# A minibinder against bacterial acireductone dioxygenase

The target, acireductone dioxygenase: MSHLTVYLENDARRPELSTSDPDLMAGHLAHVGIMFERWTADTPLPASADGEAVLAAYAQPVEALKAARRFRAVDVVRVTPATEGVAALRAKFLDEHTHDEDEARFFVEGAGAFYIHLDRRVLRVVCEAGDLLSIPAGTPHWFDMGPRPRFTTIRFFTRPDGWIASPTGDTIAARFPLFEPATVDAA

The starting 63-residue minibinder: MSEEIRRLVERLVEVAREYGLESAFLYVSSNKTIEPERFSHPDFIIVAYSFGDLLIIYVKRKR

Folding the sequences together gives this model.
Amino acid sequence: MSHLTVYLENDARRPELSTSDPDLMAGHLAHVGIMFERWTADTPLPASADGEAVLAAYAQPVEALKAARRFRAVDVVRVTPATEGVAALRAKFLDEHTHDEDEARFFVEGAGAFYIHLDRRVLRVVCEAGDLLSIPAGTPHWFDMGPRPRFTTIRFFTRPDGWIASPTGDTIAARFPLFEPATVDAA
Amino acid sequence: MSEEIRRLVERLVEVAREYGLESAFLYVSSNKTIEPERFSHPDFIIVAYSFGDLLIIYVKRKR
Repeated sequence: MSHLTVYLENDARRPELSTSDPDLMAGHLAHVGIMFERWTADTPLPASADGEAVLAAYAQPVEALKAARRFRAVDVVRVTPATEGVAALRAKFLDEHTHDEDEARFFVEGAGAFYIHLDRRVLRVVCEAGDLLSIPAGTPHWFDMGPRPRFTTIRFFTRPDGWIASPTGDTIAARFPLFEPATVDAA
Repeated sequence: MSEEIRRLVERLVEVAREYGLESAFLYVSSNKTIEPERFSHPDFIIVAYSFGDLLIIYVKRKR
């Protein structure tokens, strides 16, 4: 289930806000300048689907988002348990970084957690299929795909060359809970 | 507080409709906290909740 947890940046033990209500998530994220919307992501993808196949399957929402938000470039991140170098890929996204342009991420399969560091807080956003999240340029963040990831996202950028990540050098990501969705069934 | 919040929601919706806004916020400094509330409306998603010393009311036009 999609979920928002808001922590003070120096207190990963006590959330200030915790909710799975998509309207409250959208409202509070909008309050801090982050767009969150629920879209439909119910088109089946073959196991063999590549990035072009994913974009073709979701062509209508992709074109609608490009038109509404002036996005100019898209790519696809698709990770399965069979993906080579998954541990290295996870480590790459776990470092706090910024981008020099806005980007939106639309989950079409699976889940992942974005950690957004602003206003002396960390906003942990668990996204699932149907979720659209837009992070403004210059916003420090990181992403955790989990230890056994299975997800597909479409990423939208405002410029073709604006996908350059700049590490902040801050080790804050190590102080916050990892994303481990498969272990919650033990409850 | 619920009746006051309901009136504030109605006013915020009226403003959003009058000016064709996609979304709007109303922030109220308050010494009381509320549990999050949703309000039914045919054209808007509406939520009211507390965060710190603020009561936050958010309206967003339905797609």

The site centred on a target helix bearing Asp23, Leu24, Gly27, His28, Ala30 and His31, with Asp21 in the preceding loop. Target strands supplied a patch of Val6, Glu16, Leu17 and Arg121, and another of Glu37 and Trp39. The binder met this surface mainly with its four-stranded sheet.

All structures and outcomes here were computed, and none was measured in a laboratory. Each round made substitutions in the reference, the best binder up to that point, and was judged against it.

## The binder's tail and the strands facing the helix

Round 1 made Arg63Glu. The binder's terminal arginine had formed a salt bridge with target Glu37 and rested against Trp39. Predicted binding was much weaker, and the variant could not be placed reliably. An acid facing Glu37 probably turned attraction into repulsion.

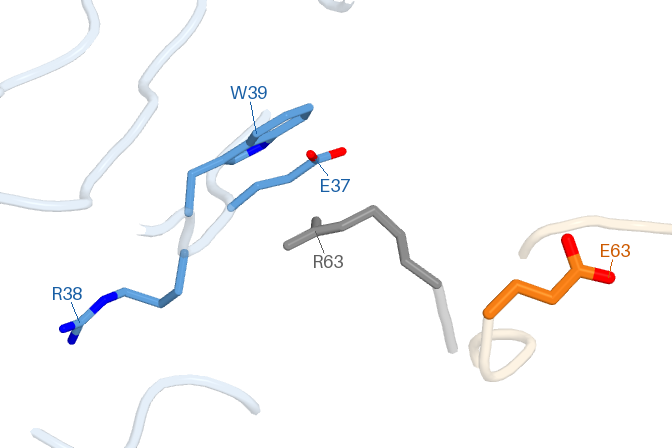
Arg63Glu beside target Glu37, Arg38 and Trp39, with the old side chain gray, the new one orange and target residues blue. These views use one predicted model apiece and draw its polar contacts as dashes; only those that persist from model to model count as bonds in the text.

Round 2 combined Ile45Leu/Tyr58Glu/Lys60Asn. On the target, Ile45 had touched Asp23, Tyr58 had covered Gly27 and Ala30, and Lys60 had paired with Glu37. The modelled interface deteriorated sharply, leaving no dependable arrangement. Adding an acid and removing a base may have suited this acidic site poorly, though the substitutions could not be separated.

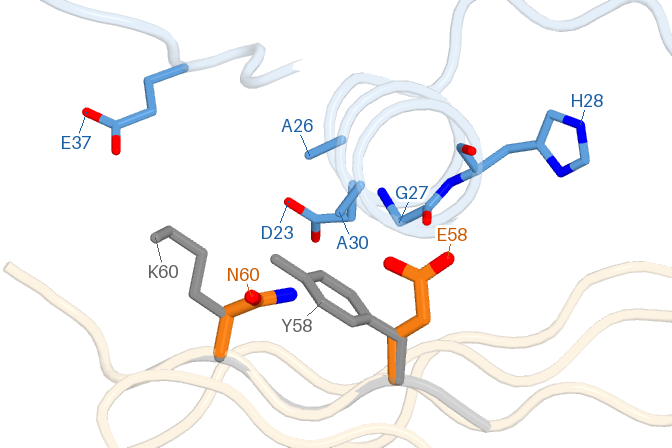
Tyr58Glu/Lys60Asn near target Asp23, Gly27, Ala30 and Glu37, with the variant laid onto the reference pose.

In round 3, Val47Tyr replaced a third-strand valine that lay against target Leu24. It scored far below the reference. The tyrosine touched target Asp21, Asp23 and Leu24 and hydrogen-bonded to Asp21, which also gained a salt bridge from binder Arg38. However, binder Tyr58 and Lys60 lost target Ala30 and Glu37, respectively, suggesting that the bulky ring pried the sheet's edge away.

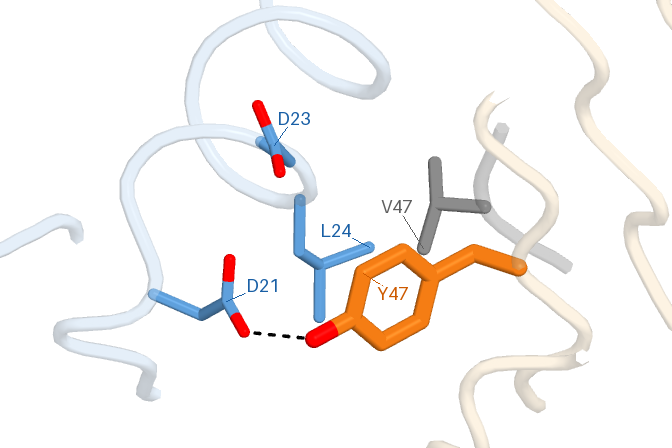
Val47Tyr with target Asp21, Asp23 and Leu24.

## Around target His31 and the Val6 patch

Round 4 brought Phe25Met/Phe51Met. Phe25 had lain across target Gly27, Ala30 and His31, while Phe51 had nestled among target Val6, Glu16, Leu17, His28 and Arg121. The pair was predicted to be very harmful, and no convincing complex emerged. Flexible methionine may have been a poor stand-in for a flat ring at either position.

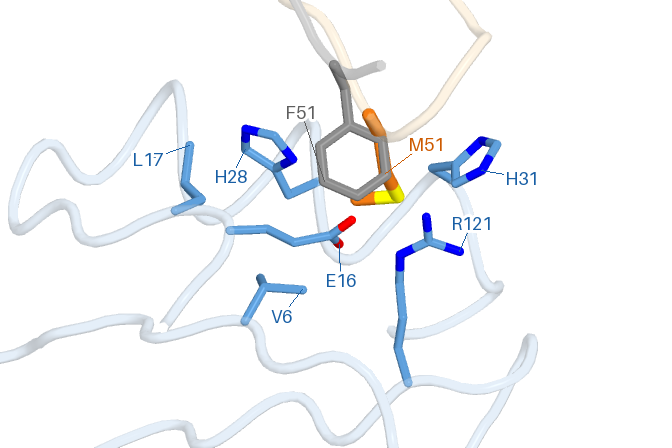
Phe51Met among target Val6, Glu16, Leu17, His28, His31 and Arg121.

Arg38Ser/Phe51Asn followed in round 5, replacing that same Phe51 and an arginine that touched target Asp21 and formed a salt bridge with Asp23. Predicted binding fell steeply, and the binder's position became uncertain. Losing either the charge pair or the nonpolar cover over the Val6 patch could account for this.

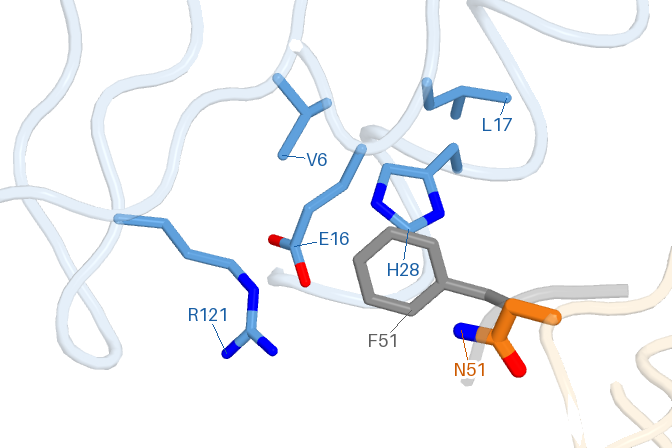
Phe51Asn near target Val6, Leu17 and Arg121, with the variant superposed on the reference pose.

Round 6 tested Phe51Trp/Lys60Tyr, changing the binder's ring in the Val6 patch and its lysine paired with target Glu37. The variant scored well below the reference and had no trustworthy placement. Tryptophan may have been too large, but the removal of the lysine could equally have been responsible.

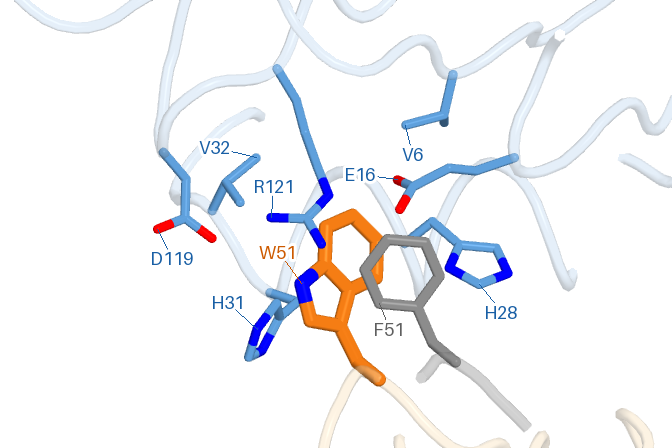
Phe51Trp with target Val6, Glu16, His28, His31 and Arg121.

Round 7's Phe25Tyr added a hydroxyl to the binder ring lying over target Gly27, Ala30 and His31. The modelled interface deteriorated badly, with no clear docking. Perhaps the hydroxyl found neither room nor a polar partner against the helix.

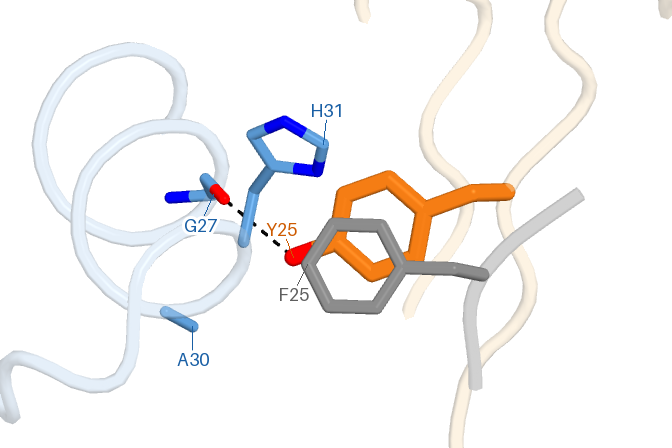
Phe25Tyr beside target Gly27, Ala30 and His31.

Round 8 made Lys60Ile alone, at the fourth-strand lysine bridging to target Glu37. Predicted binding was far weaker, and the complex was unresolved. A short, branched hydrocarbon offers neither lysine's charge nor its reach, and either may have mattered.

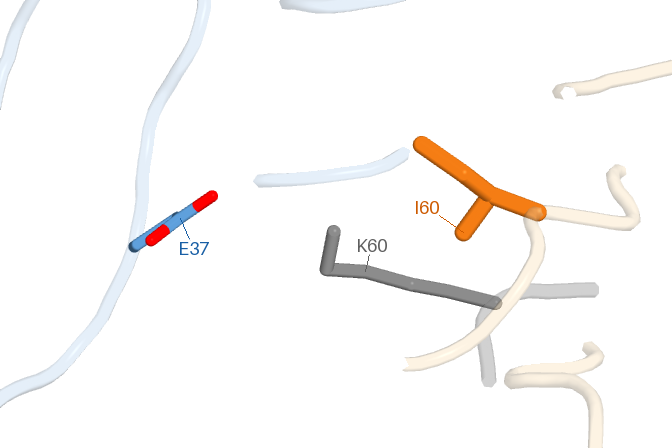
Lys60Ile and target Glu37.

Round 9 paired Leu12Ala/Phe51Val. Leu12, in the binder's helix, had no persistent target contact, whereas Phe51 occupied the Val6 patch. Together they were predicted to be about neutral and were not kept. Ala12 stayed clear of the target, and Val51 retained Glu16, Leu17 and Arg121.

The binder shifted, its Arg38, Tyr49 and Gly52 backbone picking up target Asp21, Leu17 and Glu16, respectively. Meanwhile its Phe25 and Tyr58 left target Ala30, and its Ile56 left His31. Gains and losses apparently balanced.

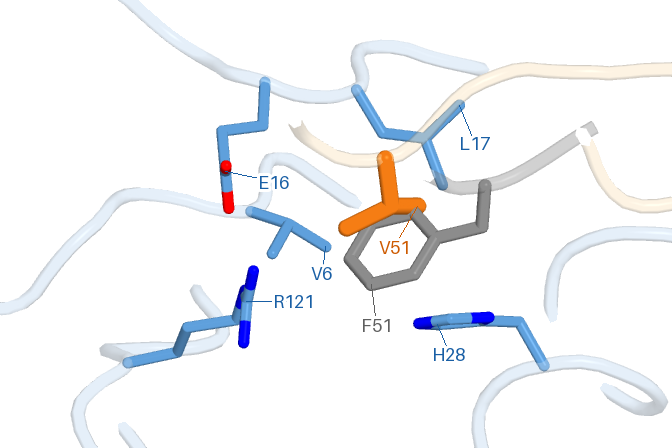
Phe51Val with target Val6, Glu16, Leu17, His28 and Arg121.

## A binder loop and the face of the sheet

Round 10 introduced Lys32Glu at a binder loop position with no lasting hold on the target. Predicted binding was stronger, and this became the reference. Glu32 made no steady contact either, although binder Arg38 gained a salt bridge to target Asp21. That bridge had also appeared in rounds 3 and 9, so the contacts did not readily explain the gain.

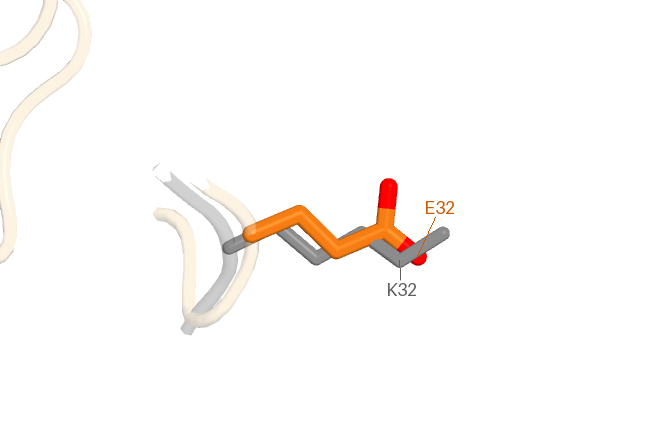
Lys32Glu, with no target residue close enough to be drawn.

Round 11 tried Phe51Leu by itself, replacing the ring among target Val6, Glu16, Leu17, His28 and Arg121. It was predicted to be strongly harmful. Leucine kept these neighbours except Leu17, which binder Tyr49 took up. Farther off, binder Tyr58, Lys60 and Arg63 lost target Ala30, Glu37 and Trp39, respectively, as though the smaller side chain had let the sheet tilt.

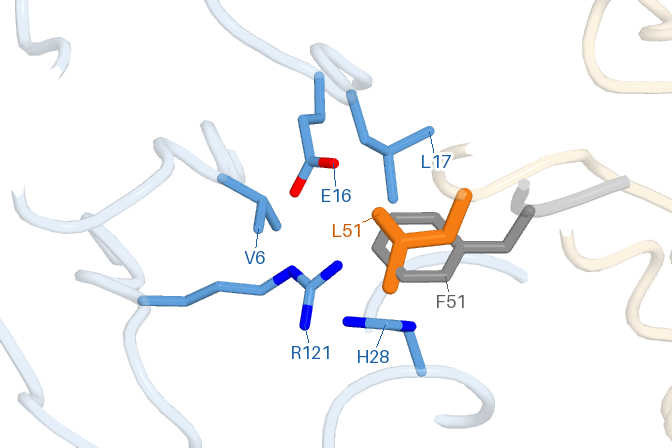
Phe51Leu among target Val6, Glu16, Leu17, His28 and Arg121.

Round 12 made Tyr27Thr/Phe51Leu/Tyr58Ala. Tyr27 had leaned on and hydrogen-bonded to target His31, Phe51 had filled the Val6 patch, and Tyr58 had covered target Gly27 and Ala30. The modelled interface improved, and all three were carried forward.

Thr27 kept the hydrogen bond, Leu51 touched target Val6, Glu16 and Arg121, and Ala58 met Gly27. Binder Lys60 traded target Glu37 for Ala30, binder Val47 reached target Asp23, and binder Phe25 left target Gly27. Since leucine alone had scored poorly, trimming several rings together may have let the sheet settle in a way that trimming one did not.

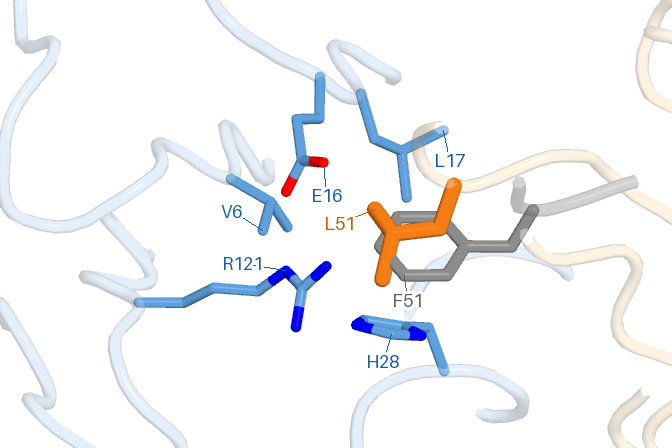
Phe51Leu, from the triple variant, with target Val6, Glu16, Leu17, His28 and Arg121.

In round 13 came Phe25Ile/Ser40Glu/Leu51Phe. Phe25 had touched target Ala30 and His31, Leu51 had sat in the Val6 patch, and the binder's loop residue Ser40 had no regular partner. The variant scored far below the reference.

Ile25 kept the same neighbours, Glu40 stayed unengaged, and Phe51 recovered target Leu17 and His28. Binder Thr27 and Tyr49 added contacts with target His31 and the His28 backbone, while binder Lys60 swung from Ala30 back to Glu37. These mostly richer contacts did not explain the decline.

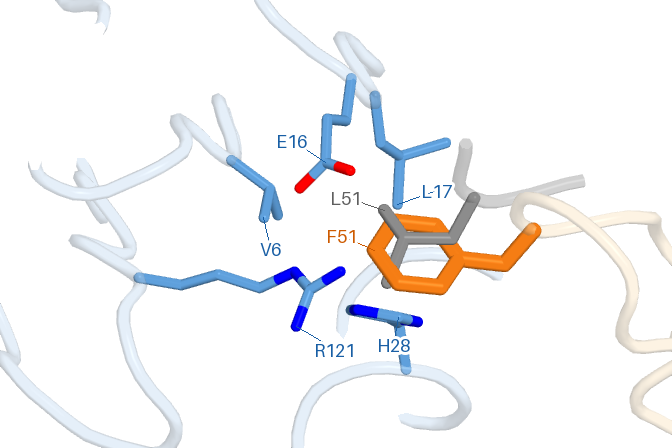
Leu51Phe with target Val6, Glu16, Leu17, His28 and Arg121.

## The first strand, opposite target His31

Round 14 combined Ser23Met/Thr27Asp. Binder Ser23 had no consistent target contact, and Thr27 had hydrogen-bonded to target His31. Predicted binding was much weaker, with no reliable complex to inspect, so this round alone could not implicate either substitution.

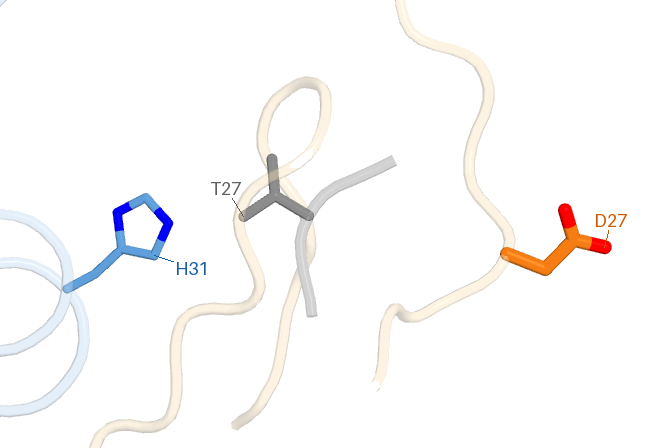
Thr27Asp near target His31, with the variant laid onto the reference pose.

Round 15 tested Glu18Lys/Thr27Asp, changing a binder helix residue with no settled target contact along with the threonine bonded to target His31. This pair was predicted to be helpful and became the reference. Lys18 remained unengaged, while Asp27 both hydrogen-bonded to His31 and lay against it. A carboxylate is a natural partner for histidine, but the contrast with round 14 could mean that Met23 was harmful, that Lys18 helped, or both.

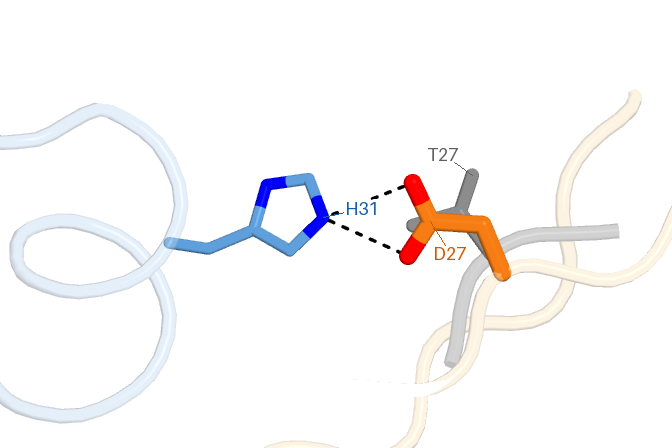
Thr27Asp and target His31.

## What the target wants

The best design overall came from round 15 and carried Glu18Lys/Tyr27Asp/Lys32Glu/Phe51Leu/Tyr58Ala. Its interface was confidently modelled, and its predicted binding was far stronger than at the start.

Its sequence: MSEEIRRLVERLVEVARKYGLESAFLDVSSNETIEPERFSHPDFIIVAYSLGDLLIIAVKRKR

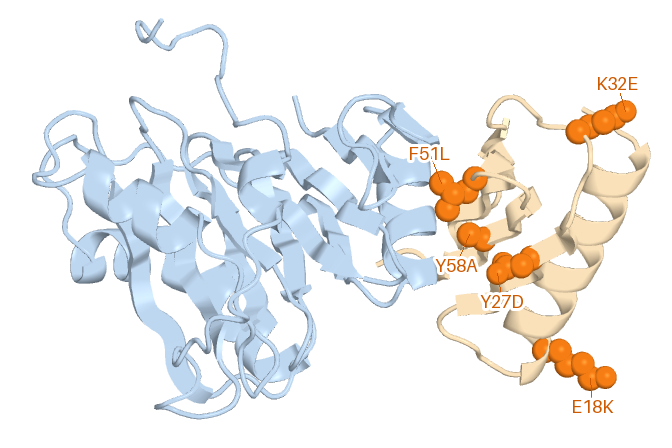
The whole final complex, with the target pale blue, the binder pale orange and side chains that differ from the start as orange spheres.

The predictions favor positive charge facing the target's acids: binder Arg38 at Asp21 and Asp23, and binder Arg63 at Glu37 and Trp39. Lysine was preferred over isoleucine at binder position 60, although its salt bridge was dispensable in the later designs.

Along the target helix, they favor binder Phe25 over Ala30 and His31, a compact Val47 at Leu24, and a hydrogen-bonding side chain at binder position 27 for His31. Binder Pro36, Ile45, Tyr49 and Ile56 completed this face, with Tyr49 bonded to target His28, but none was varied alone.

The Val6 patch appeared to want a nonpolar residue at binder position 51, sized to suit the rest of the sheet. Leucine was favored only in company with Ala58 and a small residue at 27. The predictions argue against an acid at binder position 63, tyrosine at 25 or 47, and shrinking Phe51 to leucine on its own.